# Designing a minibinder against an Hsp90 ATPase activator homologue

The target is an Activator of Hsp90 ATPase homologue 1/2-like C-terminal domain-containing protein from Micrococcales.

Target sequence: MSENHVARATVRIPAPAETVWDTLVDPEATWMMGARVSSTYVVGVPITFHGEWEGKPFEDHGEILEVDRPRRLHYTHYSPLSGQPDTPENYHHLTFTFEEHDGSTEVTLEQDGNGSPEEAEHATANWEQVLAALRDAVAPDAEAGSPT

Starting binder sequence: MSAADRRRRIRRLLRLLRRARRRRRRRRGRSSSSSDAASAIIEEIRRALYREFGLSWPMIFHLLKKLAAEERQ

Predicted structure:
Amino acid sequence: MSENHVARATVRIPAPAETVWDTLVDPEATWMMGARVSSTYVVGVPITFHGEWEGKPFEDHGEILEVDRPRRLHYTHYSPLSGQPDTPENYHHLTFTFEEHDGSTEVTLEQDGNGSPEEAEHATANWEQVLAALRDAVAPDAEAGSPT
Amino acid sequence: MSAADRRRRIRRLLRLLRRARRRRRRRRGRSSSSSDAASAIIEEIRRALYREFGLSWPMIFHLLKKLAAEERQ
């Protein structure tokens, strides 16, 4: 018996939605904290998250379910660290939405498949950090250099 | 759980992970069951970080770097 609690994180990025999208899907981008993300972003193809830990490779993976550039990206994600069988009911669903207003974009990430409100709170906190990294990759913060 | 409690508990696991990684490097040599045991401990801590806090490899690696930078102070 599983419960479904949705994590939801939001960031505003001072850039057009197409720019934010292209940064997010850029295979050279490091906004995922240095993980390599591989996909052709076509509905039905894999998305993989891979890297190396202590000289050993590891790989999380999923499937692209929706691509509506630059408004919406929906994919699934499974990690062997979950300890659950690699079957569809043990995947998280991730949905990015991009809403542009006056040259800025509000990016919302939703993750389902969390088994408790506490788990969803942790996922929200984690995604807030990832979205902040995306914002910095798109539009590096220069406010520290602004004169008063 | 408060943000401060979450941060403290995550940092405790990260320090355990760092200690286990250092121990594995010191015992690294020609293959042995003790090398496998150290790797098993590292994986158990990684699983705990993921299952308890939702932290996957990219975030764990980022936080380990951040912890190391803070402790050079």
């Amino acid at each position: 018996m599983s419960e479904n609690h949705v994590a939801r994180a939001t960031v505003r990025i001072p850039a057009p939605a197409e720019t934010v999208w292209d940064t997010l899907v850029d295979p050279e981008a490091t906004w995922m904290m240095g993980a390599r993300v591989s996909s052709t972003y076509v509905v039905g193809v894999p998305i993989t998250f891979h890297g190396e830990w202590e000289g050993k490779p590891f790989e999380d993976h999923g499937e692209i379910l929706e691509v509506d550039r630059p408004r919406r990206l929906h994919y699934t994600h499974y990690s062997p660290l979950s300890g659950q069988p690699d079957t569809p009911e043990n995947y998280h669903h991730l949905t990015f939405t991009f809403e542009e207003h006056d040259g800025s974009t509000e990016v919302t990430l939703e993750q389902d498949g969390n088994g408790s409100p506490e788990e969803a709170e942790h996922a929200t906190a984690n995604w807030e950090q990832v979205l902040a990294a995306l914002r910095d990759a798109v539009a590096p913060d220069a406010e520290a250099g602004s004169p008063t | 759980m408060s943000a401060a409690d979450r941060r403290r508990r995550i940092r405790r696991l990260l320090r355990l992970l760092r200690r286990a990684r250092r121990r594995r490097r010191r015992r690294r040599g020609r293959s042995s069951s003790s090398s496998d045991a150290a790797s098993a401990i590292i994986e158990e801590i990684r699983r705990a970080l993921y299952r308890e806090f939702g932290l996957s490899w990219p975030m764990i690696f980022h936080l380990l770097k951040k912890l190391a930078a803070e402790e050079r102070q």

None of these binders has been made or tested, so every structure and effect on binding is a prediction.

## Leu55Tyr/Met59Lys

Binder Leu55, in the loop before helix 3, rests on target Asn126, while Met59, in that helix, touches target Met33 and Gln129. What happens when one gains a ring and the other a charge?

The variant ranks far lower than the starting design, which remains the running best. It has no reliable docked position. Lysine may be costly beside the nonpolar Met33, though tyrosine could also crowd Asn126.

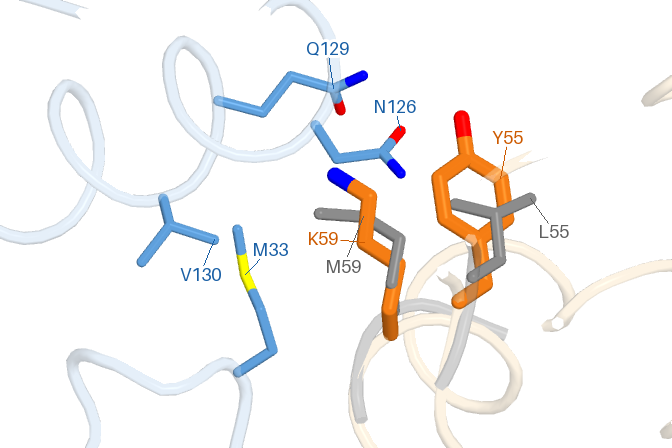
Met59Lys and Leu55Tyr, laid onto the earlier pose near target Met33, Asn126 and Gln129, with old side chains gray, new ones orange and target residues blue. The close-ups each come from a single predicted structure, whose polar contacts are dashed; the text counts only contacts that most of the models share.

## Phe53Ser/Ile60Phe

In helix 2, binder Phe53 lies against target His122 and hydrogen-bonds to Asn126 through its backbone. Ile60, in helix 3, grazes target Trp53. Can the aromatic ring move from one position to the other?

The calculation strongly disfavors this, and the binder's placement becomes uncertain. Serine probably cannot cover His122 as the ring did, and extra bulk at 60 may disturb helix packing.

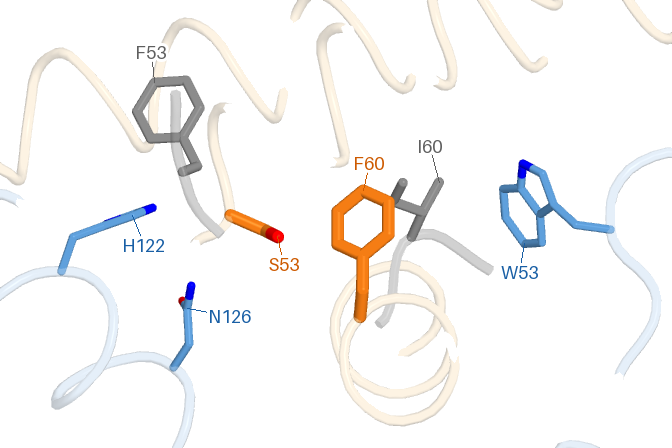
Phe53Ser and Ile60Phe with target Trp53, His122 and Asn126.

## Ser39Asn/Glu43Lys

Both binder residues lie in helix 2, where Ser39 has no lasting target contact and Glu43 brushes target Leu81. How does a pair that includes a charge reversal fare?

The rank is about the same, and the running best stays. Neither new residue holds onto the target, which suggests that both face mostly solvent. Elsewhere, binder Pro58 picks up target Met32.

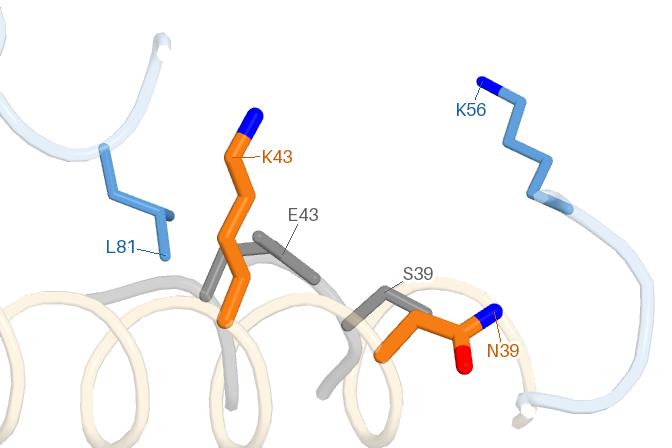
Glu43Lys and Ser39Asn with target Lys56 and Leu81.

## Arg24Gln/Leu63His

Binder Arg24, in helix 1, lies against target Glu54, forming a salt bridge and a hydrogen bond to its backbone, but is also near the positive Lys56. Leu63, in helix 3, just reaches target Gln129. What do these replacements do?

They leave the rank essentially level and are not kept. Gln24 only skims Lys56, while His63 hydrogen-bonds to Gln129. Binder Arg51 loses its bond to the Leu81 backbone, and Met59 leaves Gln129. Gains and losses may cancel.

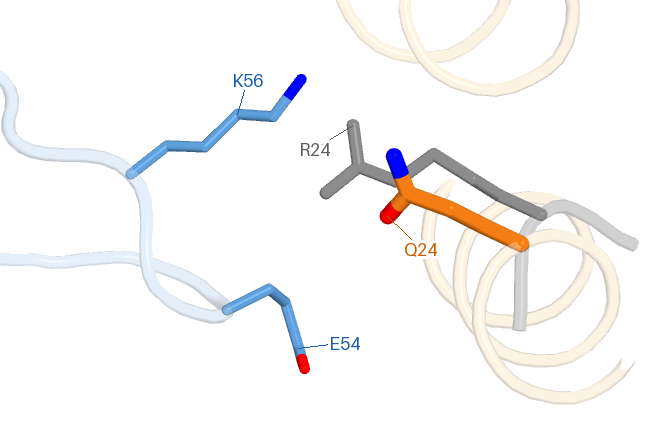
Arg24Gln with target Glu54 and Lys56.

## Leu17Ile/Arg24Tyr

Binder Leu17, in helix 1, leans on target Trp53, and Arg24 pairs with target Glu54. How does the calculation treat isoleucine and tyrosine here?

It shows no real preference, so the running best stands. Ile17 still meets Trp53, while Tyr24 has no steady partner. The Arg24 salt bridge appears dispensable, perhaps because it is exposed to water and offset by repulsion from Lys56.

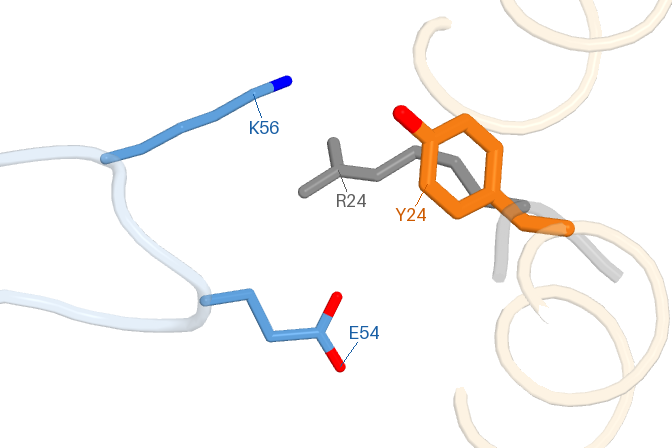
Arg24Tyr with target Glu54 and Lys56.

## Arg6Lys/Arg51Gln

Binder Arg6, in helix 1, lies on target His122 and hydrogen-bonds to it and Asn126. Arg51, in helix 2, bonds to the backbone of target Leu81 and Ser82. Can other long polar side chains stand in?

This variant ranks far lower, without a dependable pose. Arginine's flat guanidinium group donates hydrogen bonds in several directions, an arrangement that lysine and glutamine probably cannot reproduce. Either loss could be responsible.

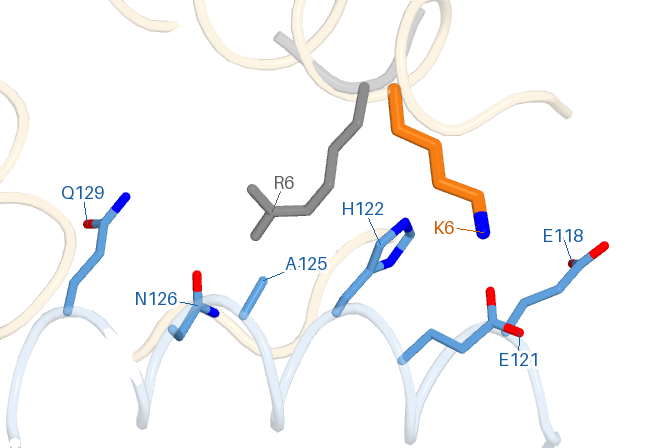
Arg6Lys with target residues including His122, Ala125 and Asn126.

## Arg6Ala/Arg21Tyr

Binder Arg6 engages target His122 and Asn126. Farther along helix 1, Arg21 touches target Trp53 and forms a salt bridge with Glu54. What follows from replacing both?

The pair is heavily disfavored, and no clear complex emerges. Alanine has no side-chain hydrogen bonds, and tyrosine no positive charge. Both variants lacking Arg6 fall steeply, hinting that it is an anchor, though each carries another mutation.

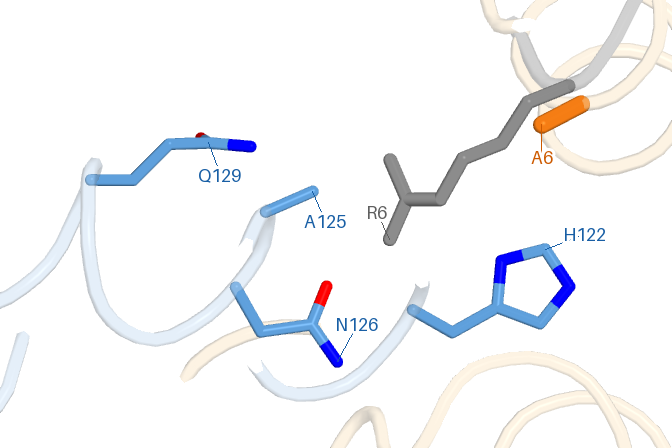
Arg6Ala, laid onto the earlier pose beside target His122, Ala125, Asn126 and Gln129.

## Arg46Gln/Tyr50Met

One turn apart in helix 2, binder Arg46 touches target Leu81 and Tyr50 covers Ser79, Leu81 and Ser82. How do glutamine and methionine compare?

They rank much lower, and the docking is unresolved. Flexible methionine may fit this patch less well than a flat ring, while glutamine sacrifices reach and charge.

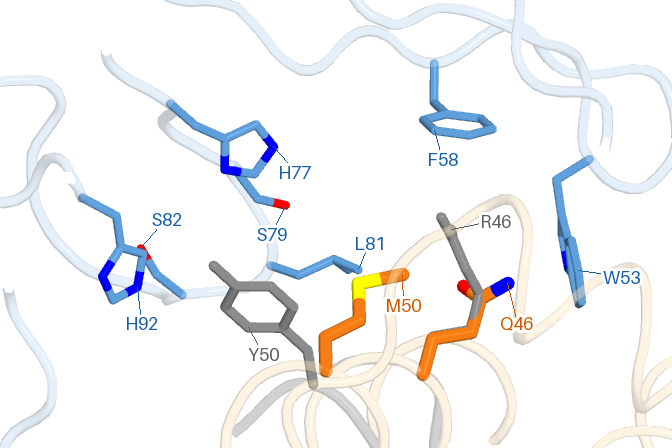
Tyr50Met and Arg46Gln, laid onto the earlier pose near target Ser79, Leu81 and Ser82.

## Arg46Ile/Gly54Thr

Binder Arg46 contacts target Leu81, and the backbone of Gly54, in the loop after helix 2, hydrogen-bonds to target Asn126. What is the effect of two beta-branched residues?

The calculation puts them far below the running best and cannot place the binder with confidence. Glycine allows backbone angles that threonine resists, so the turn presented to Asn126 may be distorted. Losing Arg46 could contribute too.

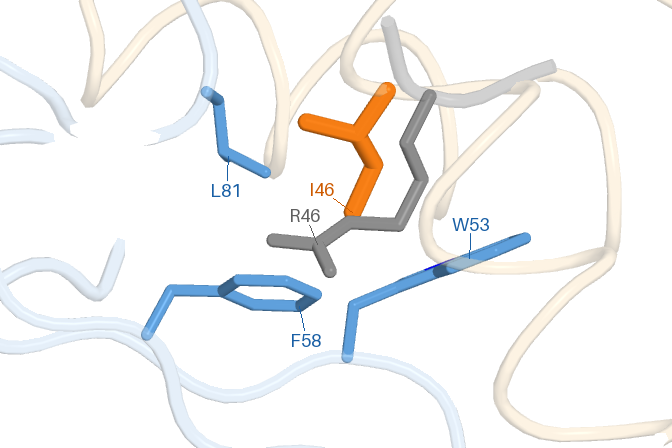
Arg46Ile with target Trp53, Phe58 and Leu81.

## Arg21His/Met59Arg

Binder Arg21 meets target Trp53 and Glu54, while Met59 meets target Met33 and Gln129. What if arginine leaves the first site and appears at the second?

The variant ranks lower, and its pose is uncertain. Like lysine, arginine at 59 brings charge to a partly nonpolar surface, a plausible penalty. Histidine at 21 is also unlikely to preserve the salt bridge.

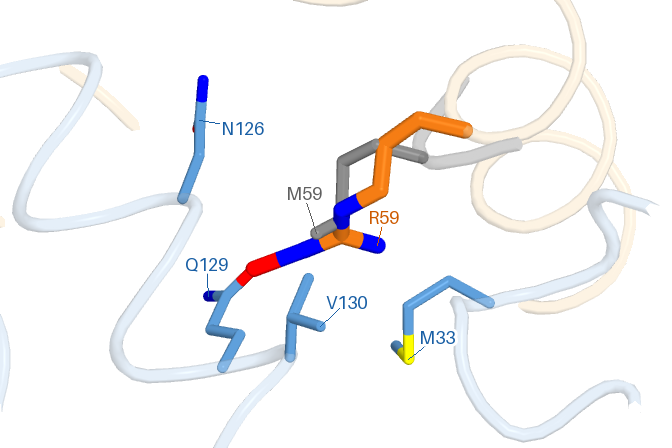
Met59Arg with target Met33, Asn126, Gln129 and Val130.

## Arg24Lys/Met59Trp

Binder Arg24 pairs with target Glu54, and Met59 sits against target Met33 and Gln129. Do lysine and a large aromatic suit these sites?

The calculation disfavors them. Trp59 keeps methionine's partners and adds Asn126 and Val130, but Lys24 loses Glu54 while staying near the like-charged Lys56. Binder Arg51 also loses its bond to Leu81. That repulsion or an awkward tryptophan fit may outweigh the broader contact.

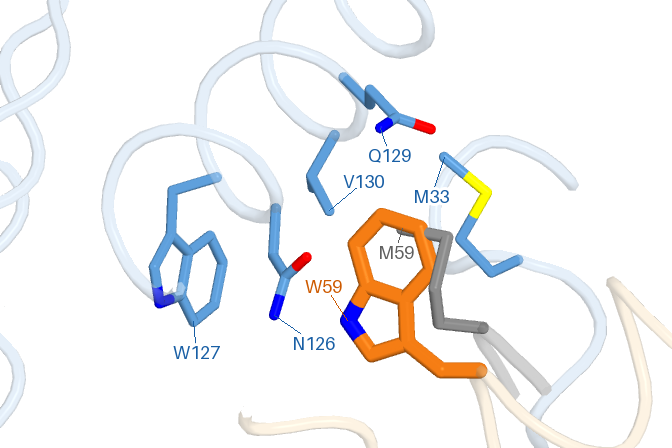
Met59Trp with target Met33, Asn126, Trp127, Gln129 and Val130.

## Arg47Trp/Ile60Trp

Binder Arg47, in helix 2, rests against target Leu81, and Ile60 lightly touches target Trp53. What do two tryptophans bring?

The result ranks far lower, with no trustworthy bound arrangement. Both variants with an aromatic at 60 fare badly, which would fit limited room there, although neither isolates that mutation.

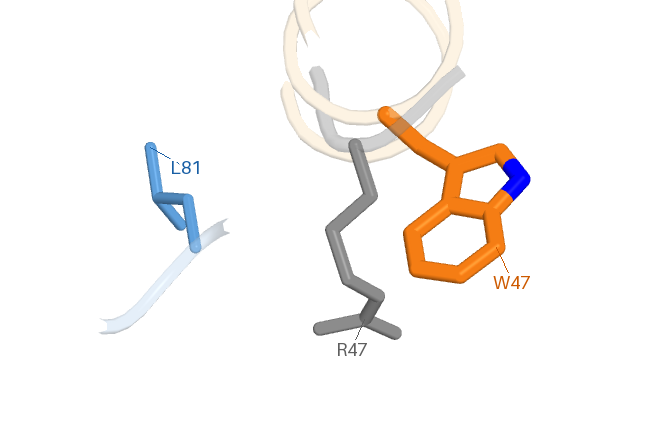
Arg47Trp with target Leu81.

## His62Phe/Lys65Val

In helix 3, binder His62 touches target Met33, while Lys65 has no regular partner. What happens when both become nonpolar?

This variant ranks higher and becomes the running best. Phe62 lies against Met32, Met33, Gln129 and Ala133, and Val65 joins it on Met33. Together they probably bury the methionine-rich loop better than polar residues can.

Other contacts shift too. Binder Arg6 bonds to the His122 backbone, Arg46 forms a salt bridge with Glu59, and Pro58 trades Ala35 for Phe49. Binder Met1 leaves His122, and Met59 leaves Gln129.

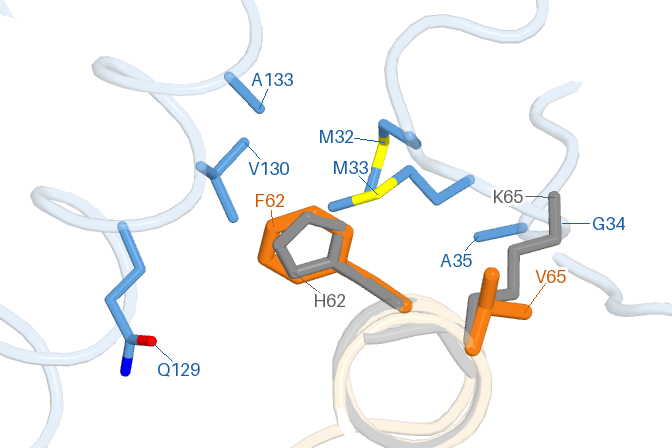
His62Phe and Lys65Val, with the old binder laid onto the new pose, near target Met32, Met33, Gln129 and Ala133.

## Ile42Val/Phe61His

In the running best, binder Ile42 in helix 2 touches target Trp53, and Phe61 in helix 3 touches target Ala35, Gly51 and Trp53. How do smaller residues fare?

The calculation favors them, and both are carried forward. Val42 has no steady target contact, while His61 lies on Ala35, Gly51 and Glu52. A compact polar ring may suit this backbone-rich surface, but the contacts do not clearly explain the gain.

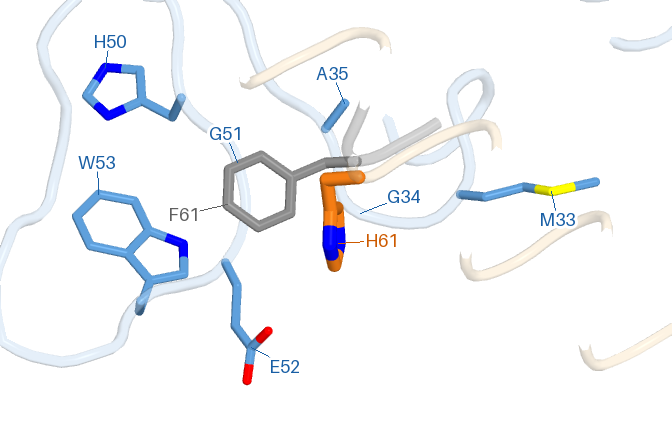
Phe61His with target residues including Ala35, Gly51, Glu52 and Trp53.

## Gly54His/His61Tyr

Binder Gly54 bonds through its backbone to target Asn126, and His61 rests on target Ala35, Gly51 and Glu52. What comes of enlarging both?

The variant ranks far lower and lacks a well-defined pose. As with threonine, a side chain at 54 may strain the turn. Tyrosine could also be too long for the site at 61.

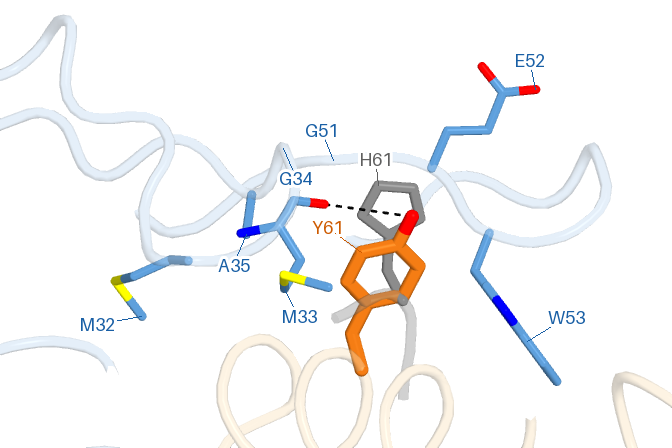
His61Tyr with target residues including Ala35, Gly51 and Glu52.

## Tyr50His/Trp57Ala

Binder Tyr50 covers target Ser79, Leu81 and Ser82. Trp57, near the start of helix 3, now touches only target Gly51. What does trimming these aromatics do?

It yields a higher rank and a new running best. His50 retains Leu81 and Ser82, while Ala57 sits against Glu59 and hydrogen-bonds through its backbone to Asp60. Binder Arg24 and Arg47 also settle against Glu54 and Leu81, respectively. Removing the indole may let the helix approach the Asp60 strand, though His50 could share the credit.

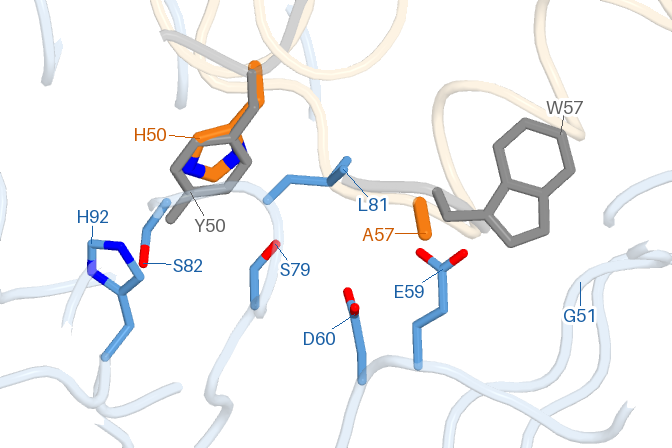
Tyr50His and Trp57Ala with target residues including Glu59, Asp60, Leu81 and Ser82.

## Ile10Val/Ala69Arg

Neither binder Ile10, in helix 1, nor Ala69, in helix 3, keeps a contact with the target. Does changing them matter?

The variant is strongly disfavored, and its docking becomes unreliable. Interface contacts offer no explanation, though the mutations might unsettle the binder's own fold.

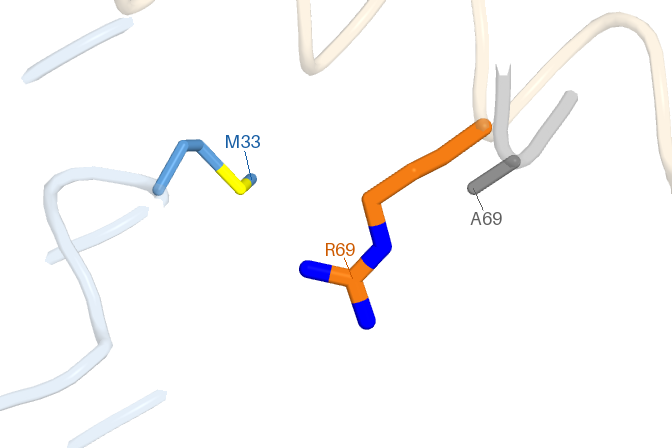
Ala69Arg with target Met33.

## Arg46Pro/Arg47Leu

Both binder arginines touch target Leu81, and Arg46 also forms a salt bridge with target Glu59. How does a nonpolar pair compare?

It ranks lower. Both new residues touch Leu81 and Pro46 reaches Trp53, but the bridge to Glu59 is gone, and proline may bend helix 2. Binder Arg24 loses its salt bridge and Lys66 leaves Met33. New contacts from binder Arg21 to Glu54, Glu43 to Lys56 and Ile60 to Trp53 apparently do not compensate.

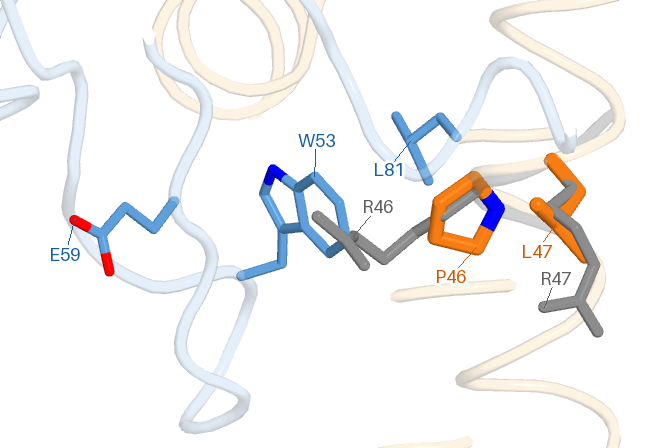
Arg46Pro and Arg47Leu with target Trp53, Glu59 and Leu81.

## Ala57Arg/Leu63Gln

Binder Ala57 sits by target Glu59 with its backbone bonded to Asp60, and Leu63 skims target Gln129. What happens with arginine beside those acidic residues and glutamine at 63?

The calculation strongly disfavors the pair and finds no convincing pose. Despite its complementary charge, arginine may obstruct the close backbone approach that alanine permits. Gln63 may contribute, although an earlier variant tolerated histidine there.

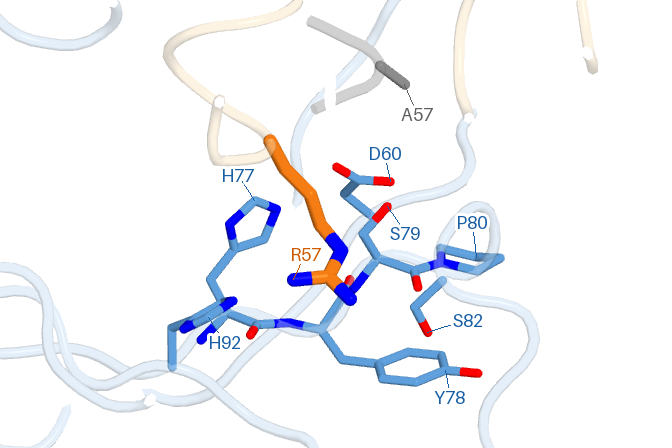
Ala57Arg, laid onto the earlier pose near target Asp60, His77 and Ser79.

## What the predictions favor for this target

The best design carries Ile42Val/Tyr50His/Trp57Ala/Phe61His/His62Phe/Lys65Val. It ranks far higher than the start, and its interface is predicted with confidence.

Final binder sequence: MSAADRRRRIRRLLRLLRRARRRRRRRRGRSSSSSDAASAIVEEIRRALHREFGLSAPMIHFLLVKLAAEERQ

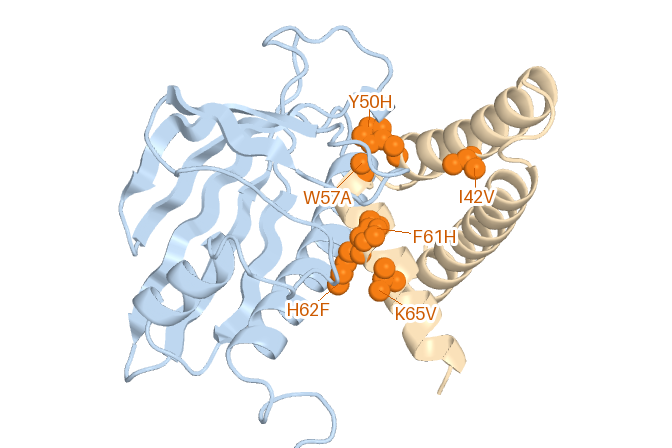
The whole final complex, with the target pale blue, the binder pale orange and side chains that differ from the start as orange spheres.

Because mutations come in pairs, preferences at single positions are inferences. The predictions favor nonpolar cover for the target's Met32 and Met33, supplied by binder Phe62 and Val65. Beside them, a compact polar ring fits at 61, where histidine hydrogen-bonds to the Met33 backbone in the final model.

Against the target helix bearing His122 and Asn126, they favor keeping binder Arg6 for hydrogen bonds, Phe53 and Leu55 for packing, and Gly54 for the turn. Met59, which ends up against target Asn126, Trp127 and Val130, seems best left flexible and uncharged.

A small residue at binder position 57 appears to let the backbone reach target Asp60, with Pro58 resting on Phe49. Around target Leu81 and Ser82, the predictions favor a ring at 50, with Arg47 alongside and Arg46 also pairing with target Glu59. Positions 24, 39 and 43 look more forgiving.

The changes to avoid are those seen in disfavored variants: replacing Arg6, Arg46 or Gly54, putting charge or tryptophan at 59, arginine at 57 or an aromatic at 60, and introducing proline into helix 2.